Side-chain recognition between a minibinder and an HPr family phosphocarrier protein

The target is an HPr family phosphocarrier protein from Gilvimarinus: MPQRTVTIVNRKGLHARSAAKLVALGKELPCKVEIHHCDKRADCTSMMALMMLAAGLGTEICVHAEGERAEDALNAVCQLIEAGFDELNEE

The starting design is a minibinder of 68 residues: SVRRLIRSFRRAARNYSRREKATILRRALLRLQRYIQRNPGFTLEEIIDLMDDASDAVREGLDEAAAQ

In silico complex, binder last:
């Protein structure tokens, strides 16, 4: 099962707008993707669960993908996170 | 109003510690969700902003509690 650790790089972290972007991406993926932080897990299509991770700037999170095209899904999700949810220019 | 509801999240959070943040945030988001369901007409953008406002209110209340 593919997994990769990434660090939150946008100032607001995994807040409602960034979580919404992750949900939109996850709904187009052919497999299940989960975000793990400490002892919490969040399906990448659940706004509530994602926000409850409380993953702020500098937080290391682990992304897990399982199923069809899991490596591609992992790459897509991690790229969005590493891009700071496209919020790095918004401050 | 929805603003009064969000302010209540800050007040309620003042009674808890930061380690309880996930529990308190879940309660606040569920209450906001119910309010939006009972009061249709919010756009997706407004709902996202309201969810961020709720999260900020919880954080602010928890910070106030920690500051004593």
């Amino acid at each position: 099962m593919p997994q990769r650790t990434v660090t939150i790089v946008n100032r607001k972290g995994l807040h409602a707008r960034s979580a919404a972007k992750l949900v939109a991406l996850g709904k187009e993926l052919p497999c299940k993707v989960e975000i793990h932080h400490c002892d919490k897990r969040a399906d990448c299509t659940s706004m509530m669960a994602l926000m409850m991770l409380a993953a702020g700037l500098g937080t290391e999170i682990c992304v897990h993908a399982e199923g069809e095209r899991a490596e591609d899904a992992l790459n897509a999700v991690c790229q969005l996170i590493e891009a700071g949810f496209d919020e790095l220019n918004e401050e | 109003s929805v603003r009064r509801l969000i302010r209540s999240f800050r007040r309620a959070a003042r009674n808890y510690s930061r380690r309880e943040k996930a529990t308190i945030l879940r309660r606040a988001l569920l209450r906001l969700q119910r309010y939006i369901q009972r009061n249709p007409g919010f756009t997706l953008e407004e709902i996202i902003d309201l969810m961020d406002d709720a999260s900020d209110a919880v954080r602010e209340g928890l910070d106030e509690a920690a500051a004593q």

The site on the target has a polar part, with K12, H15 and R17 around the small A16, and a nonpolar part made of M47, M48, M51, M52 and A54. Helix 2 of the binder lays K21, R26, L29 and L30 against the nonpolar part. From helix 3, E45 and D49 form salt bridges with target R17, D52 hydrogen-bonds to target H15 and the A16 backbone, and I48 rests on target A16, R17 and A20. The binder has an M51 of its own, which meets target M47 and M51.

All structures and outcomes here are computed predictions, with no measurement of binding behind them. Each step mutates the running best, initially the starting design, and is compared with it.

Step 1. With K21Y in helix 2, the design is expected to be a stronger binder. The tyrosine lies against target A54, as the lysine did, and its ring may suit that nonpolar spot better than a flexible, charged chain. Elsewhere, binder D52 gains a hydrogen bond to the backbone of target R17. The mutation joins the running best.

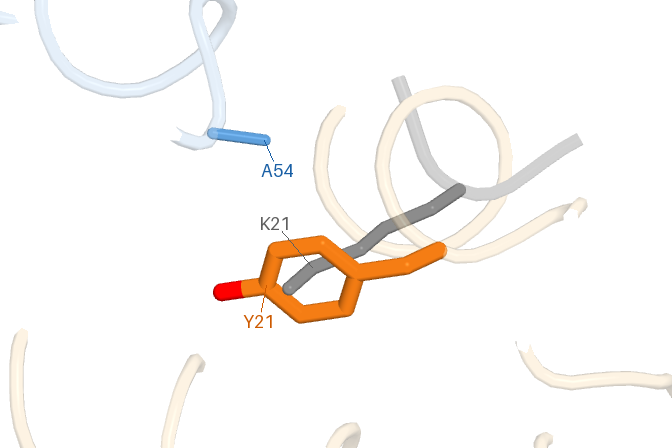
K21Y beside target A54, with the old side chain in gray, the new one in orange and the target in blue. Here and below, any dashes link polar atoms that lie close in one sampled model; the text counts only contacts that most of the models share.

Step 2. D52I, in helix 3, is expected to give a much weaker binder. The aspartate fits against target H15 and A16, hydrogen-bonding to the histidine and to the backbone of A16 and R17. An isoleucine side chain can make none of these bonds, which probably explains why no reliable bound arrangement emerges. D52 stays.

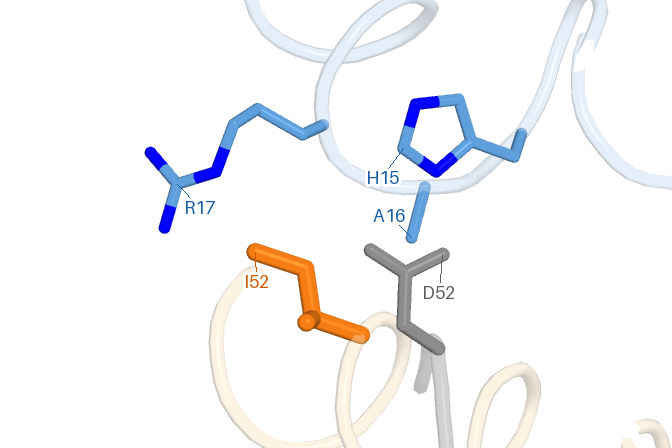
D52I with target H15, A16 and R17.

Step 3. The charge reversal E45K is expected to make a far weaker binder. This helix 3 position loses its salt bridge to target R17, and the lysine finds no lasting partner. Binder D49 also loses its bridge, and I48 parts from target R17 and A20, suggesting that a positive charge near the arginine unsettles the whole area. New contacts from binder L25 to target A54 and binder R26 to target K40 do not compensate, and the mutation is dropped.

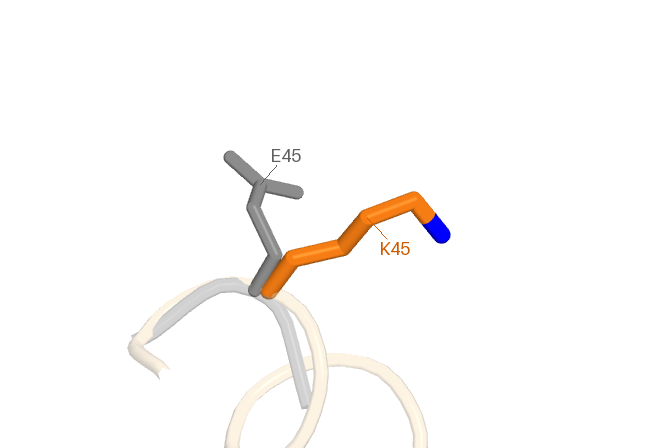
E45K, with the old binder laid onto the new pose and no target residue near enough to draw.

Step 4. A much weaker binder is expected from D52L. Leucine is close to aspartate in size and branching, but cannot reproduce its hydrogen bonds to target H15 and the adjoining backbone, and the binder's placement becomes uncertain. Shape alone appears insufficient here, so the running best is unchanged.

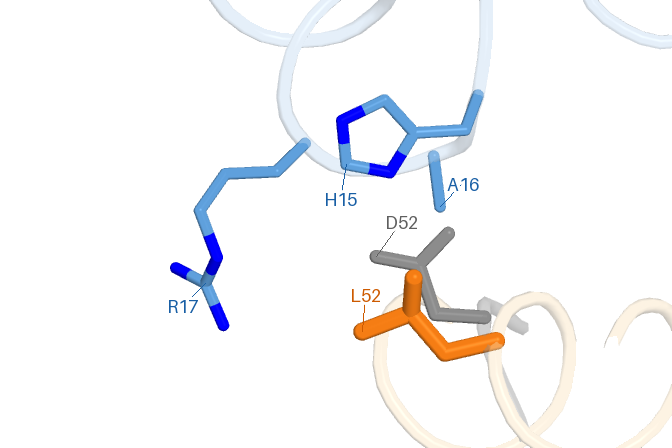
D52L alongside target H15, A16 and R17.

Step 5. The variant with M51D in binder helix 3 is expected to be a far weaker binder. The original methionine nestles against target M47 and M51, whereas the aspartate version has no convincing docked position. The likely obstacle is the cost of stripping water from a carboxylate among nonpolar side chains. The variant is set aside.

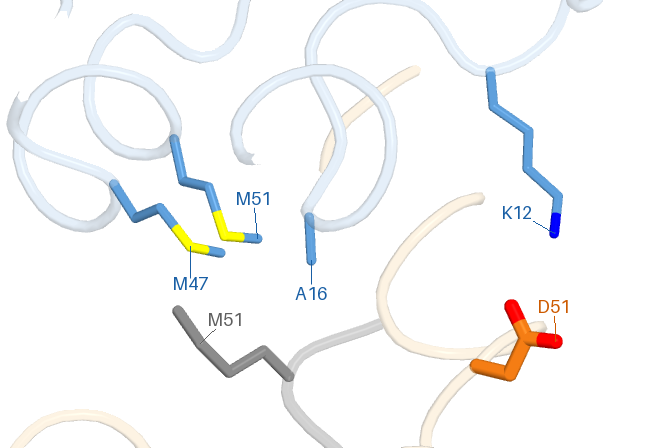
Binder M51D, laid onto the earlier design's pose, with target K12, A16, M47 and M51.

Step 6. R26V, in helix 2, is expected to yield a much weaker binder. The long arginine lies against target M52, while valine only grazes M48 and M52, and binder L29 loses its contact with target M51. Valine seems too short to span the gap between the proteins. The arginine is retained.

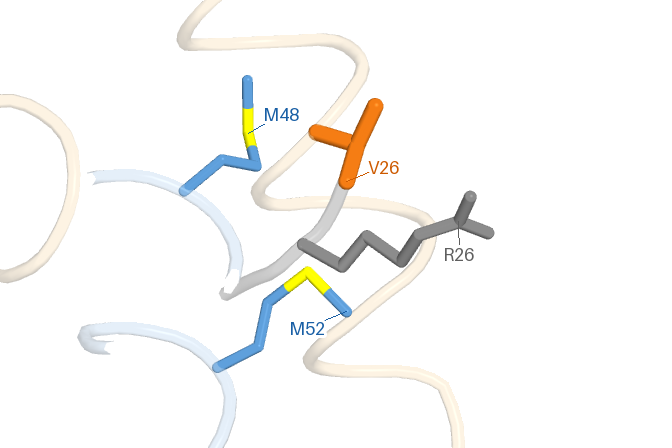
R26V with target M48 and M52.

Step 7. After L29D in helix 2, the design is expected to be a far weaker binder. Leucine's nonpolar contacts with target M48 and M51 give way to a hydrogen bond with target S46, and the binder shifts. Its F9, A13 and Y16 now reach target M48, M52 and K40 respectively, but its Y21 leaves A54, its R26 leaves M52 and its D49 no longer pairs with R17. The charge apparently fits poorly among the methionines, and L29 remains.

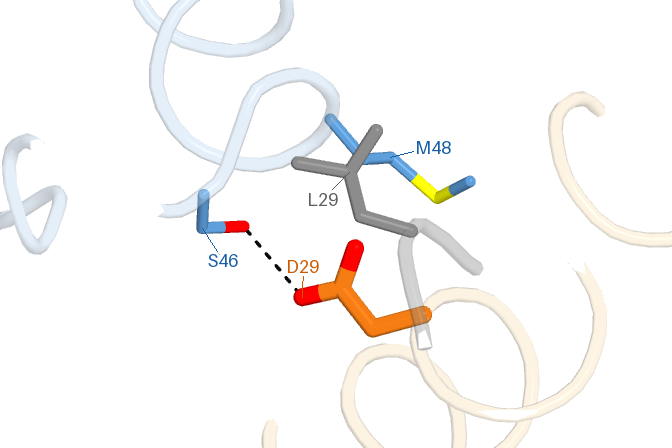
L29D with target S46 and M48, the old binder laid onto the new pose.

Step 8. Binder mutation M51V is expected to produce a much weaker binder. Methionine reaches target M47 and M51, but with valine the complex cannot be modelled with confidence. Since valine is also nonpolar, the position probably needs length as well as hydrophobicity, and valine's lower preference for helices may add to the cost. It is not adopted.

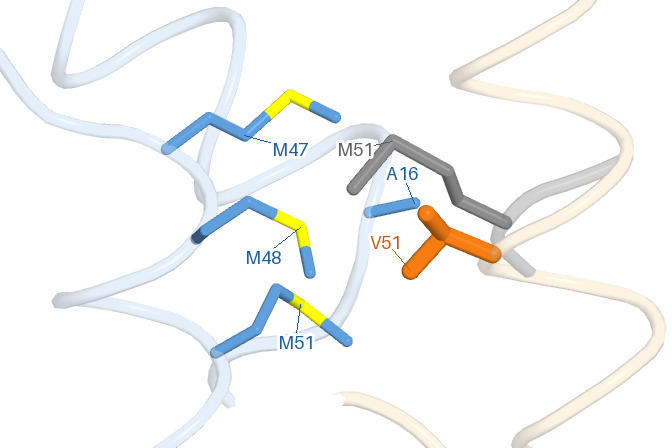
Binder M51V with target A16, M47, M48 and M51.

Step 9. With A22W in helix 2, a far weaker binder is expected. Alanine only brushes target K40, M52 and A54, while tryptophan makes a fuller contact with A54. The contacts do not explain the decline, although so large a ring may be hard to accommodate. The running best keeps A22.

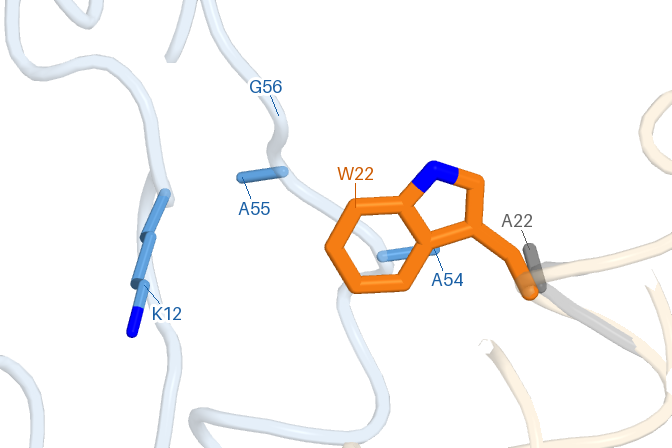
A22W with target K12, A54, A55 and G56, the old binder laid onto the new pose.

Step 10. L29E is expected to leave the design a much weaker binder. Leucine sits on target M48 and M51, and with glutamate in its place no dependable binding mode is found. Being longer than aspartate does not rescue the acid, which suggests that the trouble is a charge on a nonpolar surface. The mutation is discarded.

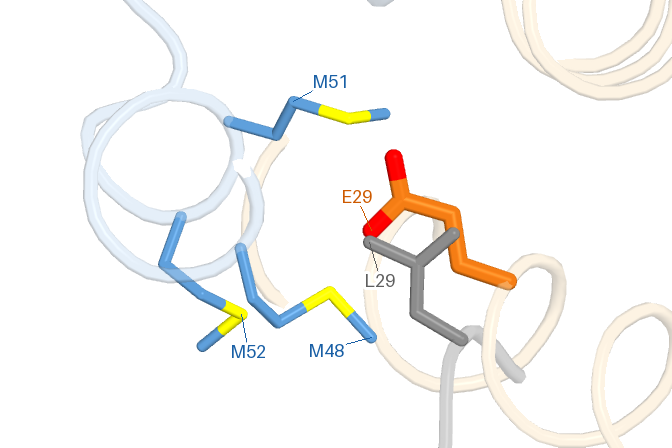
L29E with target M48, M51 and M52.

Step 11. S55Q, in helix 3, is expected to give a weaker binder. Serine scarcely reaches target M51, whereas glutamine lies against both H15 and M51. However, binder D52 loses its hydrogen bond to the target R17 backbone. That loss, or partial burial of the polar amide, may outweigh the added contact, and glutamine is not carried forward.

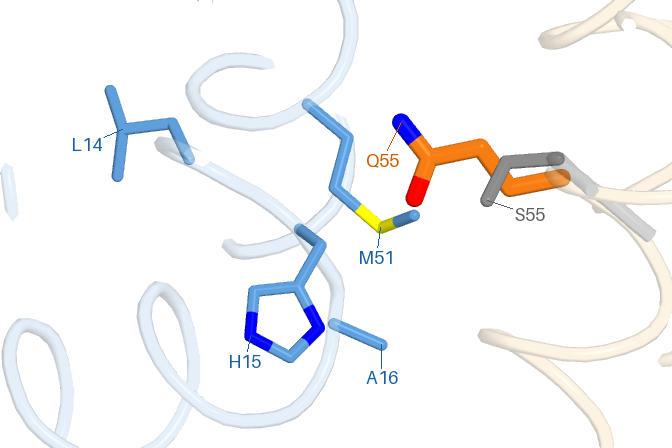
S55Q with target L14, H15, A16 and M51.

Step 12. The D49L variant is expected to be a much weaker binder. It removes a salt bridge between helix 3 and target R17, and the prediction no longer settles on a trustworthy complex. Together with step 3, this suggests that the arginine needs both of its acidic partners. D49 is kept.

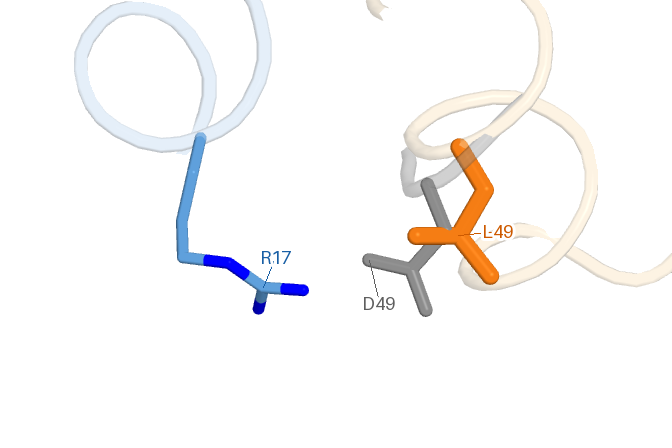
D49L with target R17.

Step 13. Binder mutation M51F is expected to produce a much stronger binder. Methionine touched target M47 and M51, and phenylalanine now rests on M48 and M51. In helix 2, binder L25 gains contact with target A54, and R26 comes against target K40 despite their like charges. A large, rigid, nonpolar ring plausibly fills the space among the methionines in a way that aspartate and valine cannot. The running best becomes K21Y+M51F.

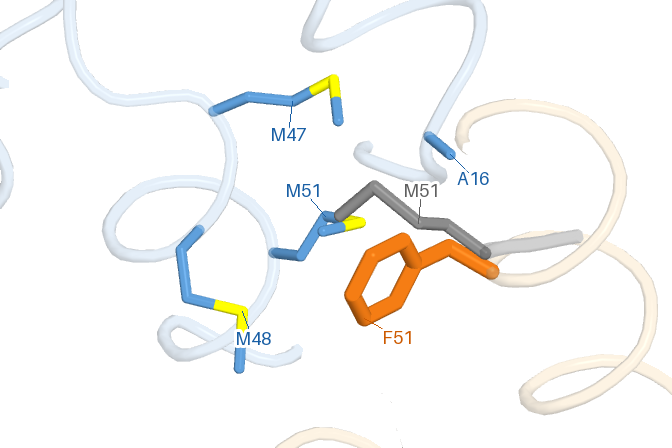
Binder M51F with target A16, M47, M48 and M51.

Step 14. A stronger binder is expected from S55M. Serine has no consistent target contact in the running best, while methionine extends to target H15 and M51. Glutamine reached the same pair, so the benefit probably comes from covering them with a nonpolar chain, though glutamine was tried before F51 was present. The running best is now K21Y+M51F+S55M.

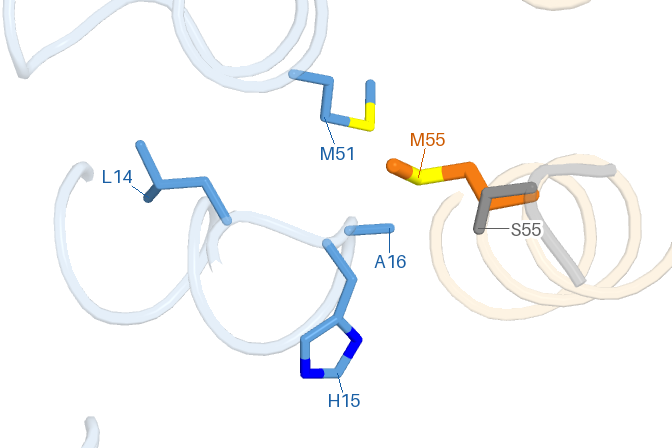
S55M with target L14, H15, A16 and M51.

Step 15. With D63E, the design is expected to be about as strong a binder as before. Neither acid keeps up a contact with the target from this part of helix 3, and the charge is conserved, so the interface presumably feels little difference. The running best stays as it is.

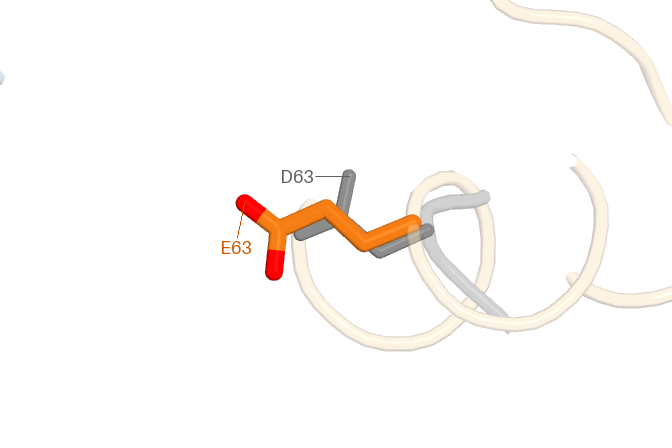
D63E, with no target residue close enough to be drawn.

Step 16. D52K is expected to make a far weaker binder. Lysine's ammonium group cannot accept the hydrogen bonds that aspartate takes from the backbone of target A16 and R17, and it brings positive charge toward H15 and R17. As with isoleucine and leucine, no credible placement results, pointing to a specific need for the carboxylate. D52 is retained.

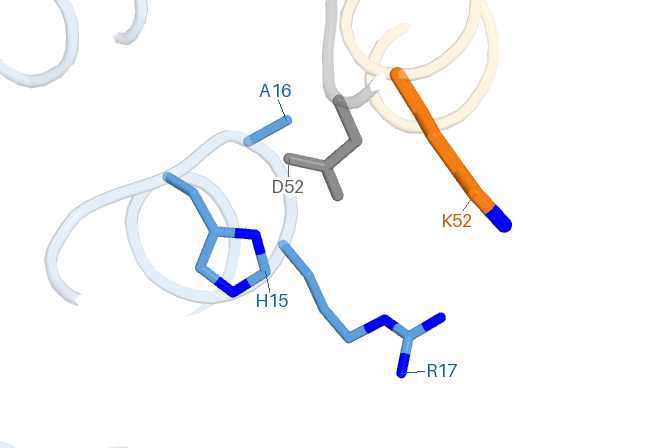
D52K with target H15, A16 and R17.

Step 17. The design carrying L25R in helix 2 is expected to be a much weaker binder. Arginine keeps leucine's contact with target A54 and adds a hydrogen bond to the target M51 backbone, while binder F51 and M55 gain target M47 and A16 respectively. Neighbouring R26, however, loses its contact with target K40 and the hydrogen bond it now makes to the M52 backbone in the running best. Disturbing R26 may cost more than the additions return, and L25 stays.

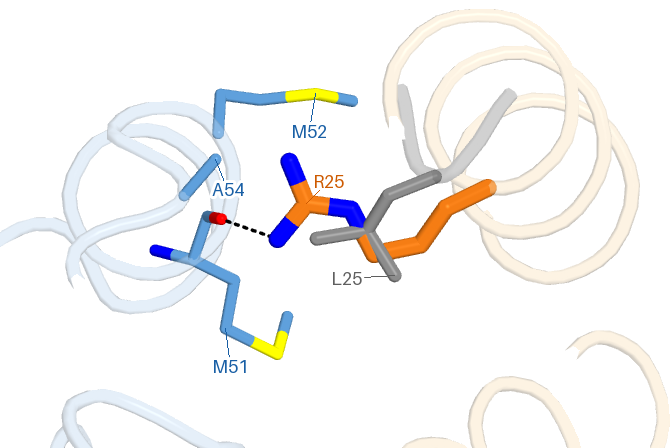
L25R with target M51, M52 and A54.

Step 18. From R26W, a far weaker binder is expected. Tryptophan still lies on target M52, but lacks arginine's hydrogen bond to that residue's backbone and its contact with target K40. Neither relief from the like charge nor a new contact between binder L29 and target M48 makes up the difference. Taken with valine, this suggests that a long, flexible chain with a polar tip suits the position. The mutation is not kept.

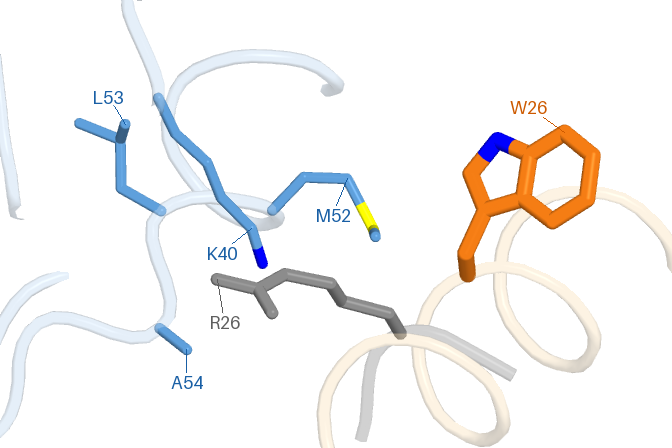
R26W with target K40, M52, L53 and A54.

The best design overall is K21Y+M51F+S55M, which has a confidently modelled interface and is expected to be a much stronger binder than the starting design. Its sequence is: SVRRLIRSFRRAARNYSRREYATILRRALLRLQRYIQRNPGFTLEEIIDLFDDAMDAVREGLDEAAAQ

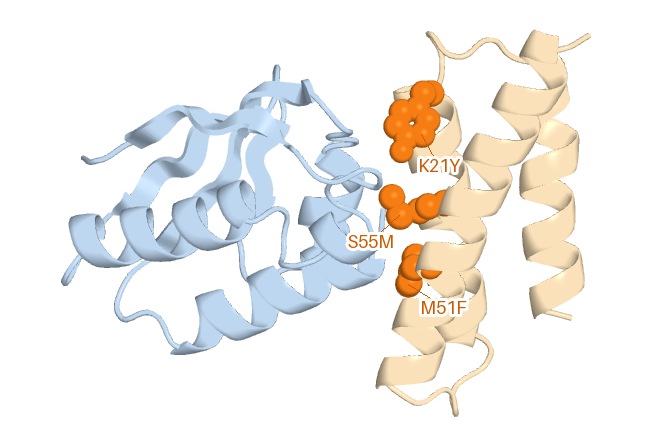
The whole final complex, with the target in pale blue, the binder in pale orange and the side chains that differ from the start as orange spheres.

At the polar part of this target, the predictions favor acids on binder helix 3: D52 to hydrogen-bond with target H15 and the backbone of A16 and R17, and both E45 and D49 to pair with target R17. In the final model, binder D56 also bridges to target K12, and binder I48, L30 and Q33 add packing, although no step tests these four.

Over the target's methionines, the predictions favor nonpolar side chains with enough reach: phenylalanine at binder position 51, which brings the largest predicted gain, methionine at 55 and leucine at 29. Beside target A54 they favor binder Y21 and L25 with a small residue at 22, and against target M52 they favor binder R26.

They disfavor nonpolar or positive replacements for the interface acids, acids facing the methionines, a short side chain at binder position 26 or 51, tryptophan at 22 or 26, arginine at 25 and glutamine at 55. Added contact appears to help when it matches the local chemistry and leaves the existing hydrogen bonds and salt bridges in place.